# Editing a minibinder against a Harpellales Ssb-like domain

The target was an Ssb-like OB fold domain-containing protein from Harpellales, possibly just one domain of it: MYLNKPSNRLVLISEFKPSMRGFDCEFIVLNCAIPTKLRDGGQVCKFKVSDKSGSIVLTLWGDSGEFIKPGDILRLEGAEAKLFKNTIFVTTSRYGKIKRIGENNMIFNELPFFSEVLWLTEEEHQMRQNENQPL

The starting binder had 73 residues: MIIFNLFSDGTIIVIPYENGKPKYAYEVKVDPNDVEKEALRIAKSIAKKLGRKLVKSEYSKDKIKQIIYKFKQ

Co-folded model of the target and the binder:
Amino acid sequence: MYLNKPSNRLVLISEFKPSMRGFDCEFIVLNCAIPTKLRDGGQVCKFKVSDKSGSIVLTLWGDSGEFIKPGDILRLEGAEAKLFKNTIFVTTSRYGKIKRIGENNMIFNELPFFSEVLWLTEEEHQMRQNENQPL
Amino acid sequence: MIIFNLFSDGTIIVIPYENGKPKYAYEVKVDPNDVEKEALRIAKSIAKKLGRKLVKSEYSKDKIKQIIYKFKQ
């Protein structure tokens, strides 16, 4: 079996959806939160990251986030997008890779911040479709 | 402005803007052959509710198709 070199398109932050996985993306780190210790002794690090289409929260478990600093340009190979409290974030999948490929030379727009967008259920969307209010 | 992300399995992600920024996102499932038609129908319905004209602005065509509709006076 032959594998052609894939012409993989990088997915933009504005194109992420919940449960999307196995995709590649690239963004610059804008800021880092203080790591949070988990009950099982692990840790989680959260970052605000951005590309030309907007910004999102990047969440990394374990020690993969320890070397990441504002200004780093990251490439995720095998990324995953998920919901937490009805807002979207991006992370690496179990078999995904995160690479630091540069710094401070990427075009980005911090707005929109897609992790502040509320993902509606079908019921919530239908309720917003109703234009009449009870009298 | 509305961002539509169209997926080959018939999933449409709709991200309408309010006051210059997106506040909500939701999913619509349709026949995979009808994703562009349904996105246009949704965009026209919103434009009618707002009393504004619809303008298609930009898109990408790879694995994920993104269509952005804007409104003019």

The site spanned two stretches of the target, roughly S7 to M20 and P112 to R128. Binder residues N5, F7, I13, D62, I64 and Q66 met the first, while P22 to Y26 ran along the second. All structures and changes in binding here were computed, not measured.

## 1. Y17L + I64L

With Y17L + I64L, predicted affinity was far lower than for the starting design. Binder loop residue 17 lost its faint contact with target P112, while L64, on strand 5, still met target E15 and added L3. The binder shifted, and neither edit could be singled out.

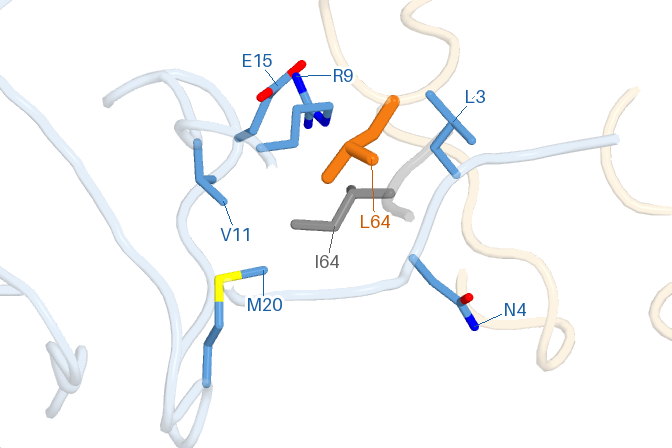
I64L near target L3 and E15, with the old side chain gray, the new one orange and target residues blue. These views use one predicted model apiece and draw its polar contacts as dashes; only those that persist from model to model count as bonds in the text.

## 2. F7L + K23Y

F7L + K23Y ranked far worse than the start. On binder strand 1, L7 kept target K17 and added E15, but loop residue 23 lost its backbone hydrogen bond to target L118. The binder moved, trading several other contacts, so the cost could have come from either edit.

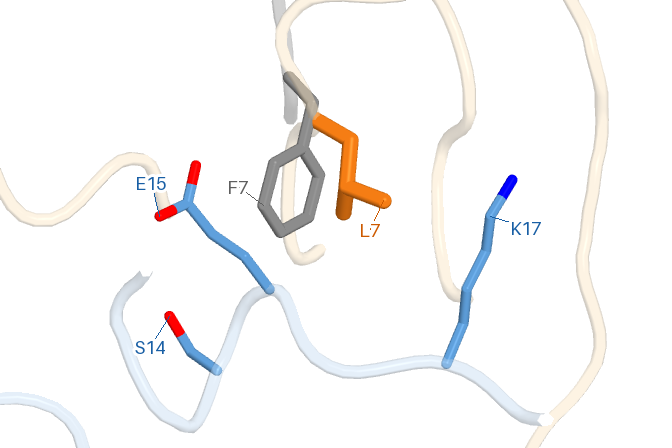
F7L beside target E15 and K17, with the old binder laid onto the new pose.

## 3. I15K + K49H

The I15K + K49H design was predicted to bind far more weakly than the start, and could not be placed reliably on the target. Binder I15, on strand 2, had grazed target S14 and F114, whereas K49, on helix 1, had no lasting contact. A charge beside greasy F114 may have been unfavorable, though this pair could not establish that.

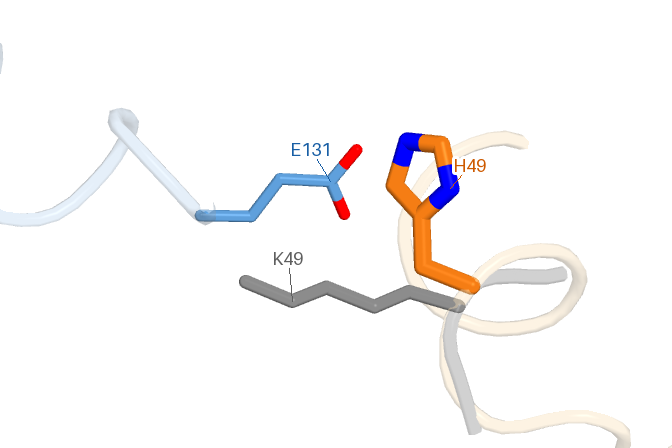
K49H near target E131, with the variant laid onto the earlier design's pose.

## 4. Q66S

Q66S ranked about level with the start, which remained the best design so far. The shorter side chain on binder strand 5 gave up a hydrogen bond to target S14 and only brushed E15 as the binder shifted. That bond was apparently dispensable.

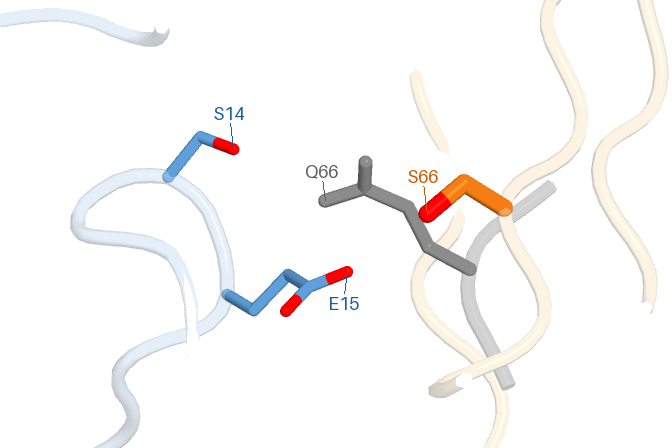
Q66S beside target S14 and E15.

## 5. Y24H + A25T

Y24H + A25T was expected to reduce affinity sharply. Binder Y24 had rested against target L118, L120 and R128, hydrogen-bonding to the last. A25 had touched target W119 and made backbone hydrogen bonds to L118 and L120. Both loop positions lost these contacts, and the binder adopted a different pose. A smaller ring, a bulkier residue 25, or both may have disrupted the fit.

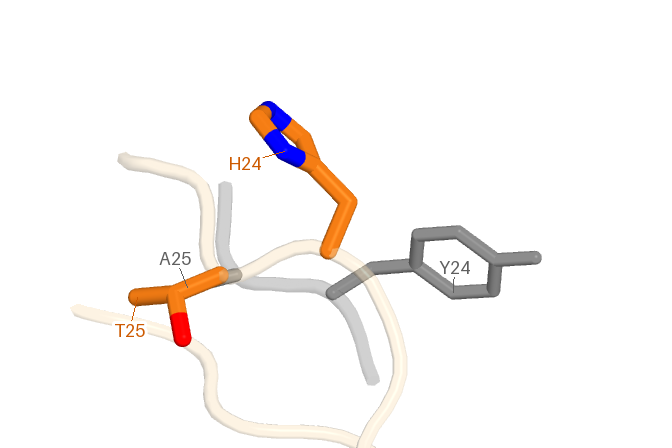
Y24H + A25T, with the old binder laid onto the new pose and no target residue close enough to draw.

## 6. F7M

F7M lowered predicted affinity relative to the start. Methionine lay against target K17, as phenylalanine had, so the contacts alone did not explain the drop. A flat, rigid ring may support lysine's hydrocarbon stem better than a flexible chain does.

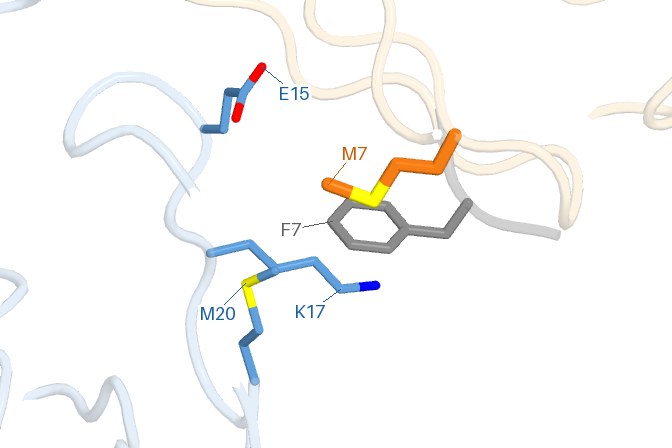
F7M among target E15, K17 and M20.

## 7. Y26H

Y26H ranked far below the start. This binder strand 3 position still touched target H125, but the pose shifted and binder K23 lost its backbone bond to target L118. Tyrosine's larger ring may have helped hold the segment in place.

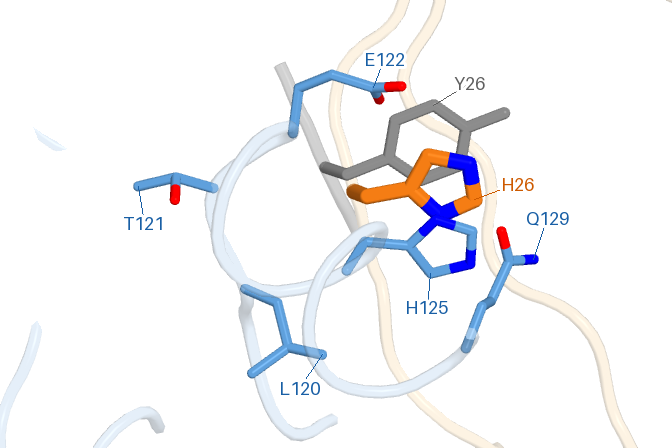
Y26H near target L120, E122 and H125.

## 8. K49G

With K49G, the binder was predicted to bind more weakly than the start. Lysine had made no stable contact, and glycine just skimmed target Q133 and P134. The binder moved, again losing the backbone bond to target L118. Glycine tends to destabilize helices, so the effect may have been indirect.

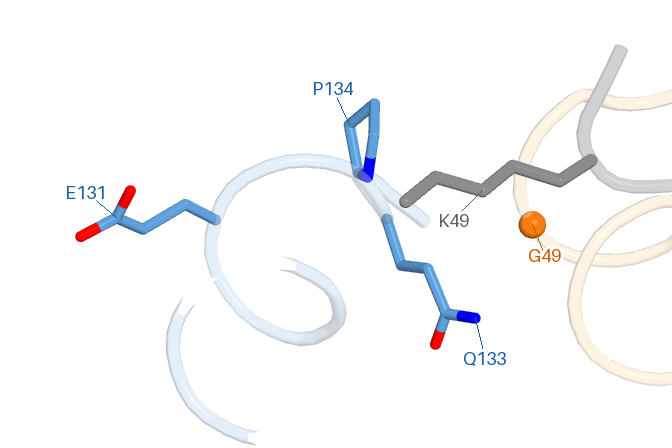
K49G near target E131, Q133 and P134.

## 9. Y24D

Y24D ranked worse than the start. Aspartate kept contact with target L118 and L120 and formed a salt bridge with R128. Other contacts appeared, but binder K23 lost its backbone bond and binder D62 its salt bridge to target R9. Tyrosine probably suited this mixed surface better, offering a ring to the leucines and a hydroxyl to the arginine.

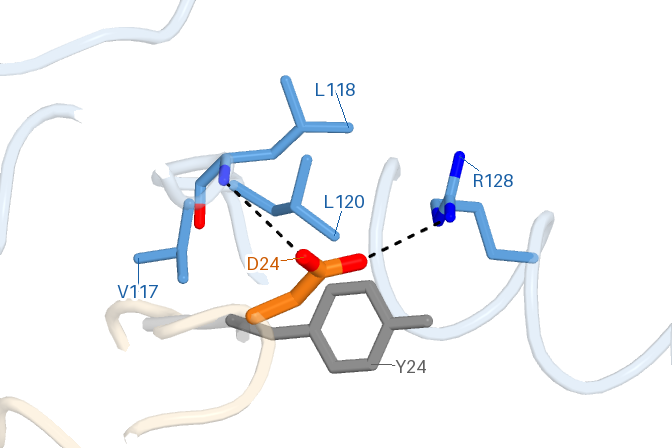
Y24D among target L118, L120 and R128.

## 10. V28I + K61R

V28I + K61R was expected to enhance affinity and became the best design so far. On binder strand 3, residue 28 went from no stable contact to grazing target H125. Loop residue 61, previously unengaged, now lay against target L12 and E15 and formed a salt bridge with E15, although binder D62 lost its bridge to target R9. Arginine's reach and broad charged tip offered a plausible explanation, but the edits were never separated. Both were carried forward.

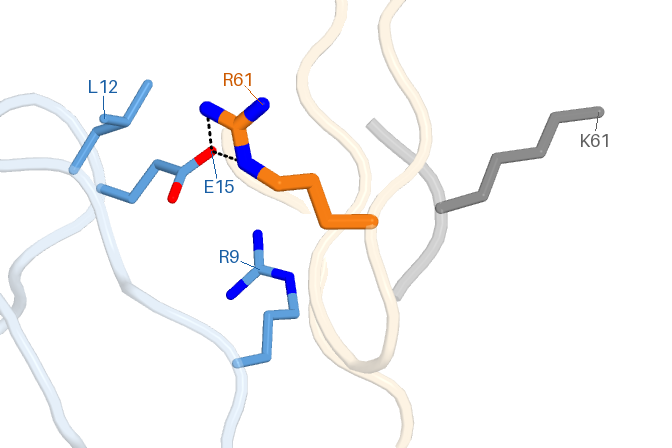
K61R beside target R9, L12 and E15.

## 11. F7L

On its own, F7L left predicted affinity far below that of design 10. Leucine touched target E15 as well as K17, and new contacts formed elsewhere, while binder Q66 lost its bond to target S14. As with methionine, being hydrophobic seemed insufficient without the ring. This edit could therefore have accounted for much of the drop in design 2.

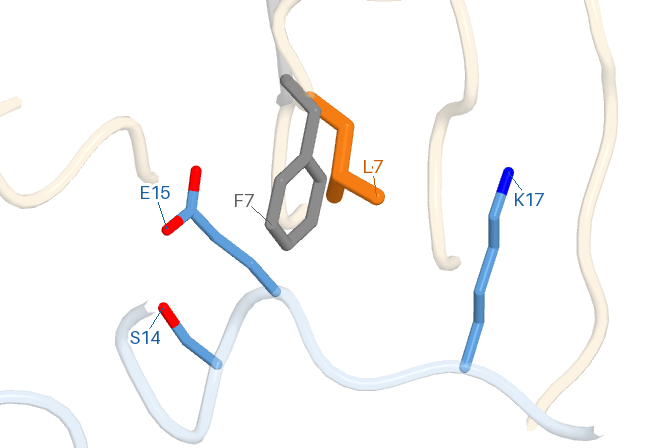
F7L near target S14, E15 and K17, with the old binder laid onto the new pose.

## 12. K23T

K23T was predicted to bind more weakly than design 10. The backbone bond to target L118 gave way to glancing contact with V117 and L118. Binder Y24 also left target L118, although Y24 and Y26 gained hydrogen bonds. As with tyrosine earlier, the new side chain may have altered how the loop presented its backbone.

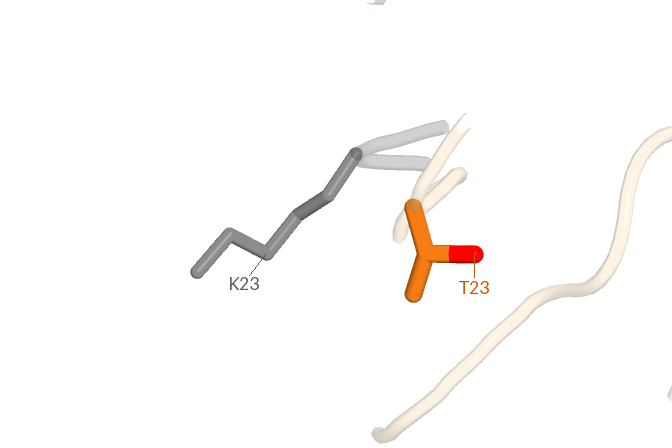
K23T, with no target residue close enough to draw.

## 13. N5D

Predicted affinity fell steeply from design 10 with N5D. On binder strand 1, asparagine had hydrogen-bonded to the backbone of target S14. Aspartate, which lacks the amide's hydrogen-bond donor, paired with target K17 instead. The binder shifted and R61, I64 and Q66 each lost a contact, suggesting that the new salt bridge came at the expense of the wider fit.

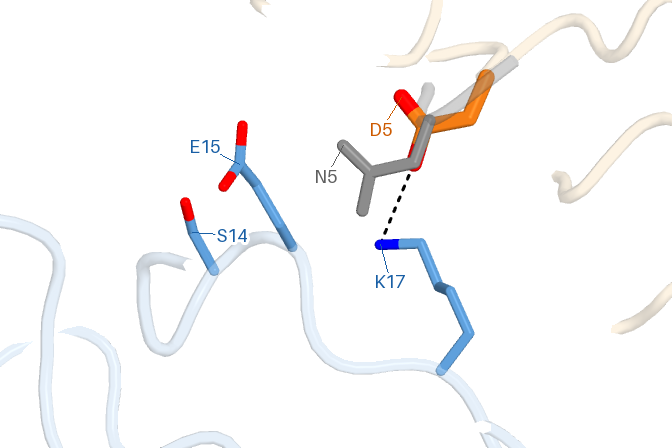
N5D beside target S14, E15 and K17.

## 14. I13T

The I13T design was predicted to bind more tightly than design 10, and the edit was kept in the new best design so far. On binder strand 2, threonine retained isoleucine's contacts with target K17 and W119, while binder E27 gained contact with W119. A smaller, more polar branched residue may have fitted better between the charged lysine and the tryptophan.

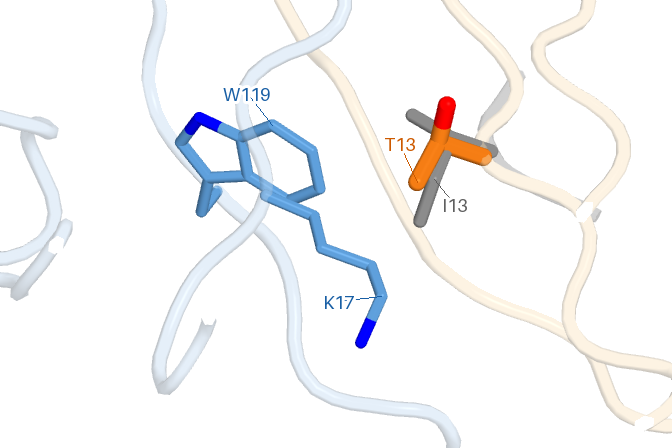
I13T beside target K17 and W119.

## 15. P22S + E27D

P22S + E27D ranked far worse than design 14. Binder loop residue 22 left target P112 and V117, only brushing E116 and L118. On strand 3, D27 exchanged target W119 for a salt bridge to K17 and a hydrogen bond involving H125. The binder shifted, pulling its F7 off target K17 and M20. Losing proline's rigidity or glutamate's reach could each have contributed.

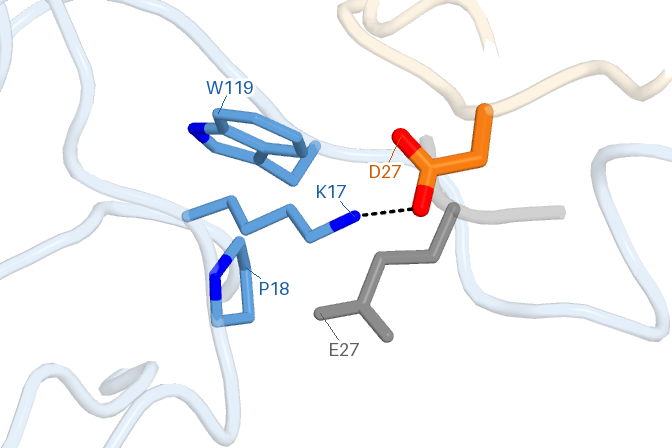
E27D near target K17, P18 and W119.

## 16. Y26S

Y26S was expected to reduce affinity relative to design 14. Serine still touched target H125 and even hydrogen-bonded to it, while binder E27 swung from target W119 to K17. Together with the histidine result, this suggested that position 26 benefited from tyrosine's broad ring.

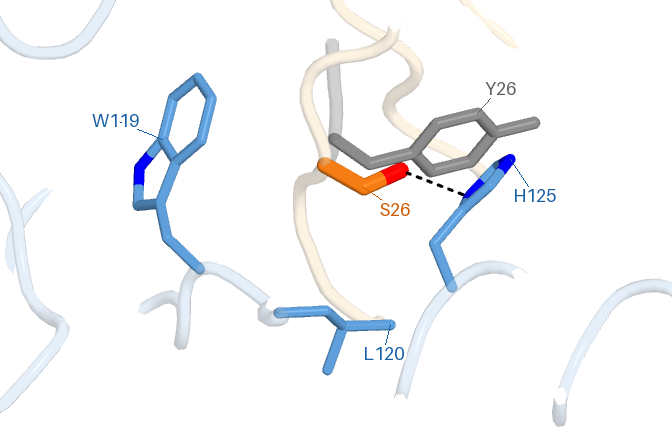
Y26S near target W119, L120 and H125.

## 17. F7A

For F7A, predicted affinity was far lower than for design 14. Phenylalanine had by now covered target K17 and M20, but alanine scarcely reached K17. Binder T11 and T13 also lost that lysine, and binder R61 came near the like charge of target R9. The ring appeared to support the contacts around it.

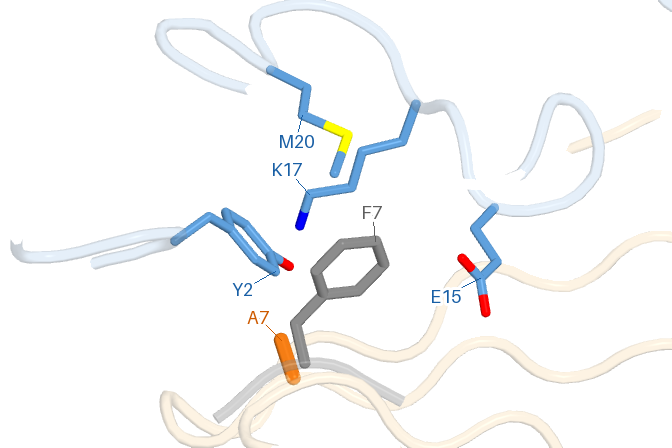
F7A among target E15, K17 and M20.

## What the target wants from a binder

The overall best was design 14, carrying I13T + V28I + K61R, which ranked far better than the start and had a confidently modelled interface: MIIFNLFSDGTITVIPYENGKPKYAYEIKVDPNDVEKEALRIAKSIAKKLGRKLVKSEYSRDKIKQIIYKFKQ

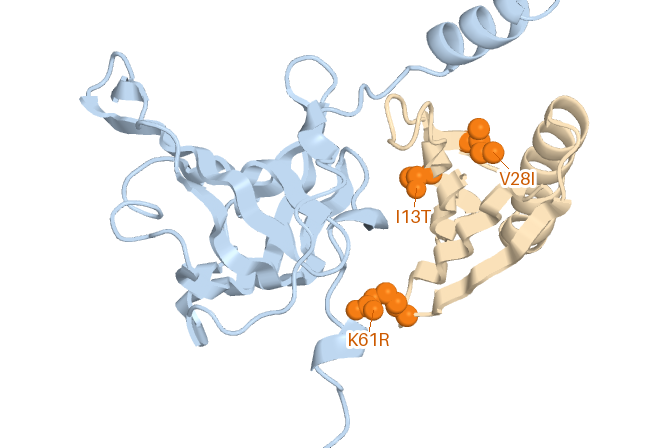
The final complex, with the target pale blue, the binder pale orange and the side chains that differ from the start as orange spheres.

Around target K17, the predictions favored phenylalanine at binder position 7 and a compact threonine at 13. They preferred a neutral amide at binder position 5, facing the backbone of target S14. Binder R61, introduced together with I28, supplied a long, positive side chain against target L12 and E15, while Q66 could be shortened with little change.

Along the second stretch, the predictions favored keeping binder P22 to E27 intact. Binder K23 and A25 made backbone bonds to the target's L118 to L120 segment, Y24 covered target L120 and R128, and Y26 met target H125. Binder P22, A25 and E27 were only edited in pairs, so their individual needs remained less certain.

The predictions argued against replacing the rings at binder positions 7, 24 and 26 with smaller side chains, disturbing the loop at 23, or putting glycine in the helix at 49. They also discouraged aspartate at 5 or 24, where a new salt bridge came with lower predicted affinity.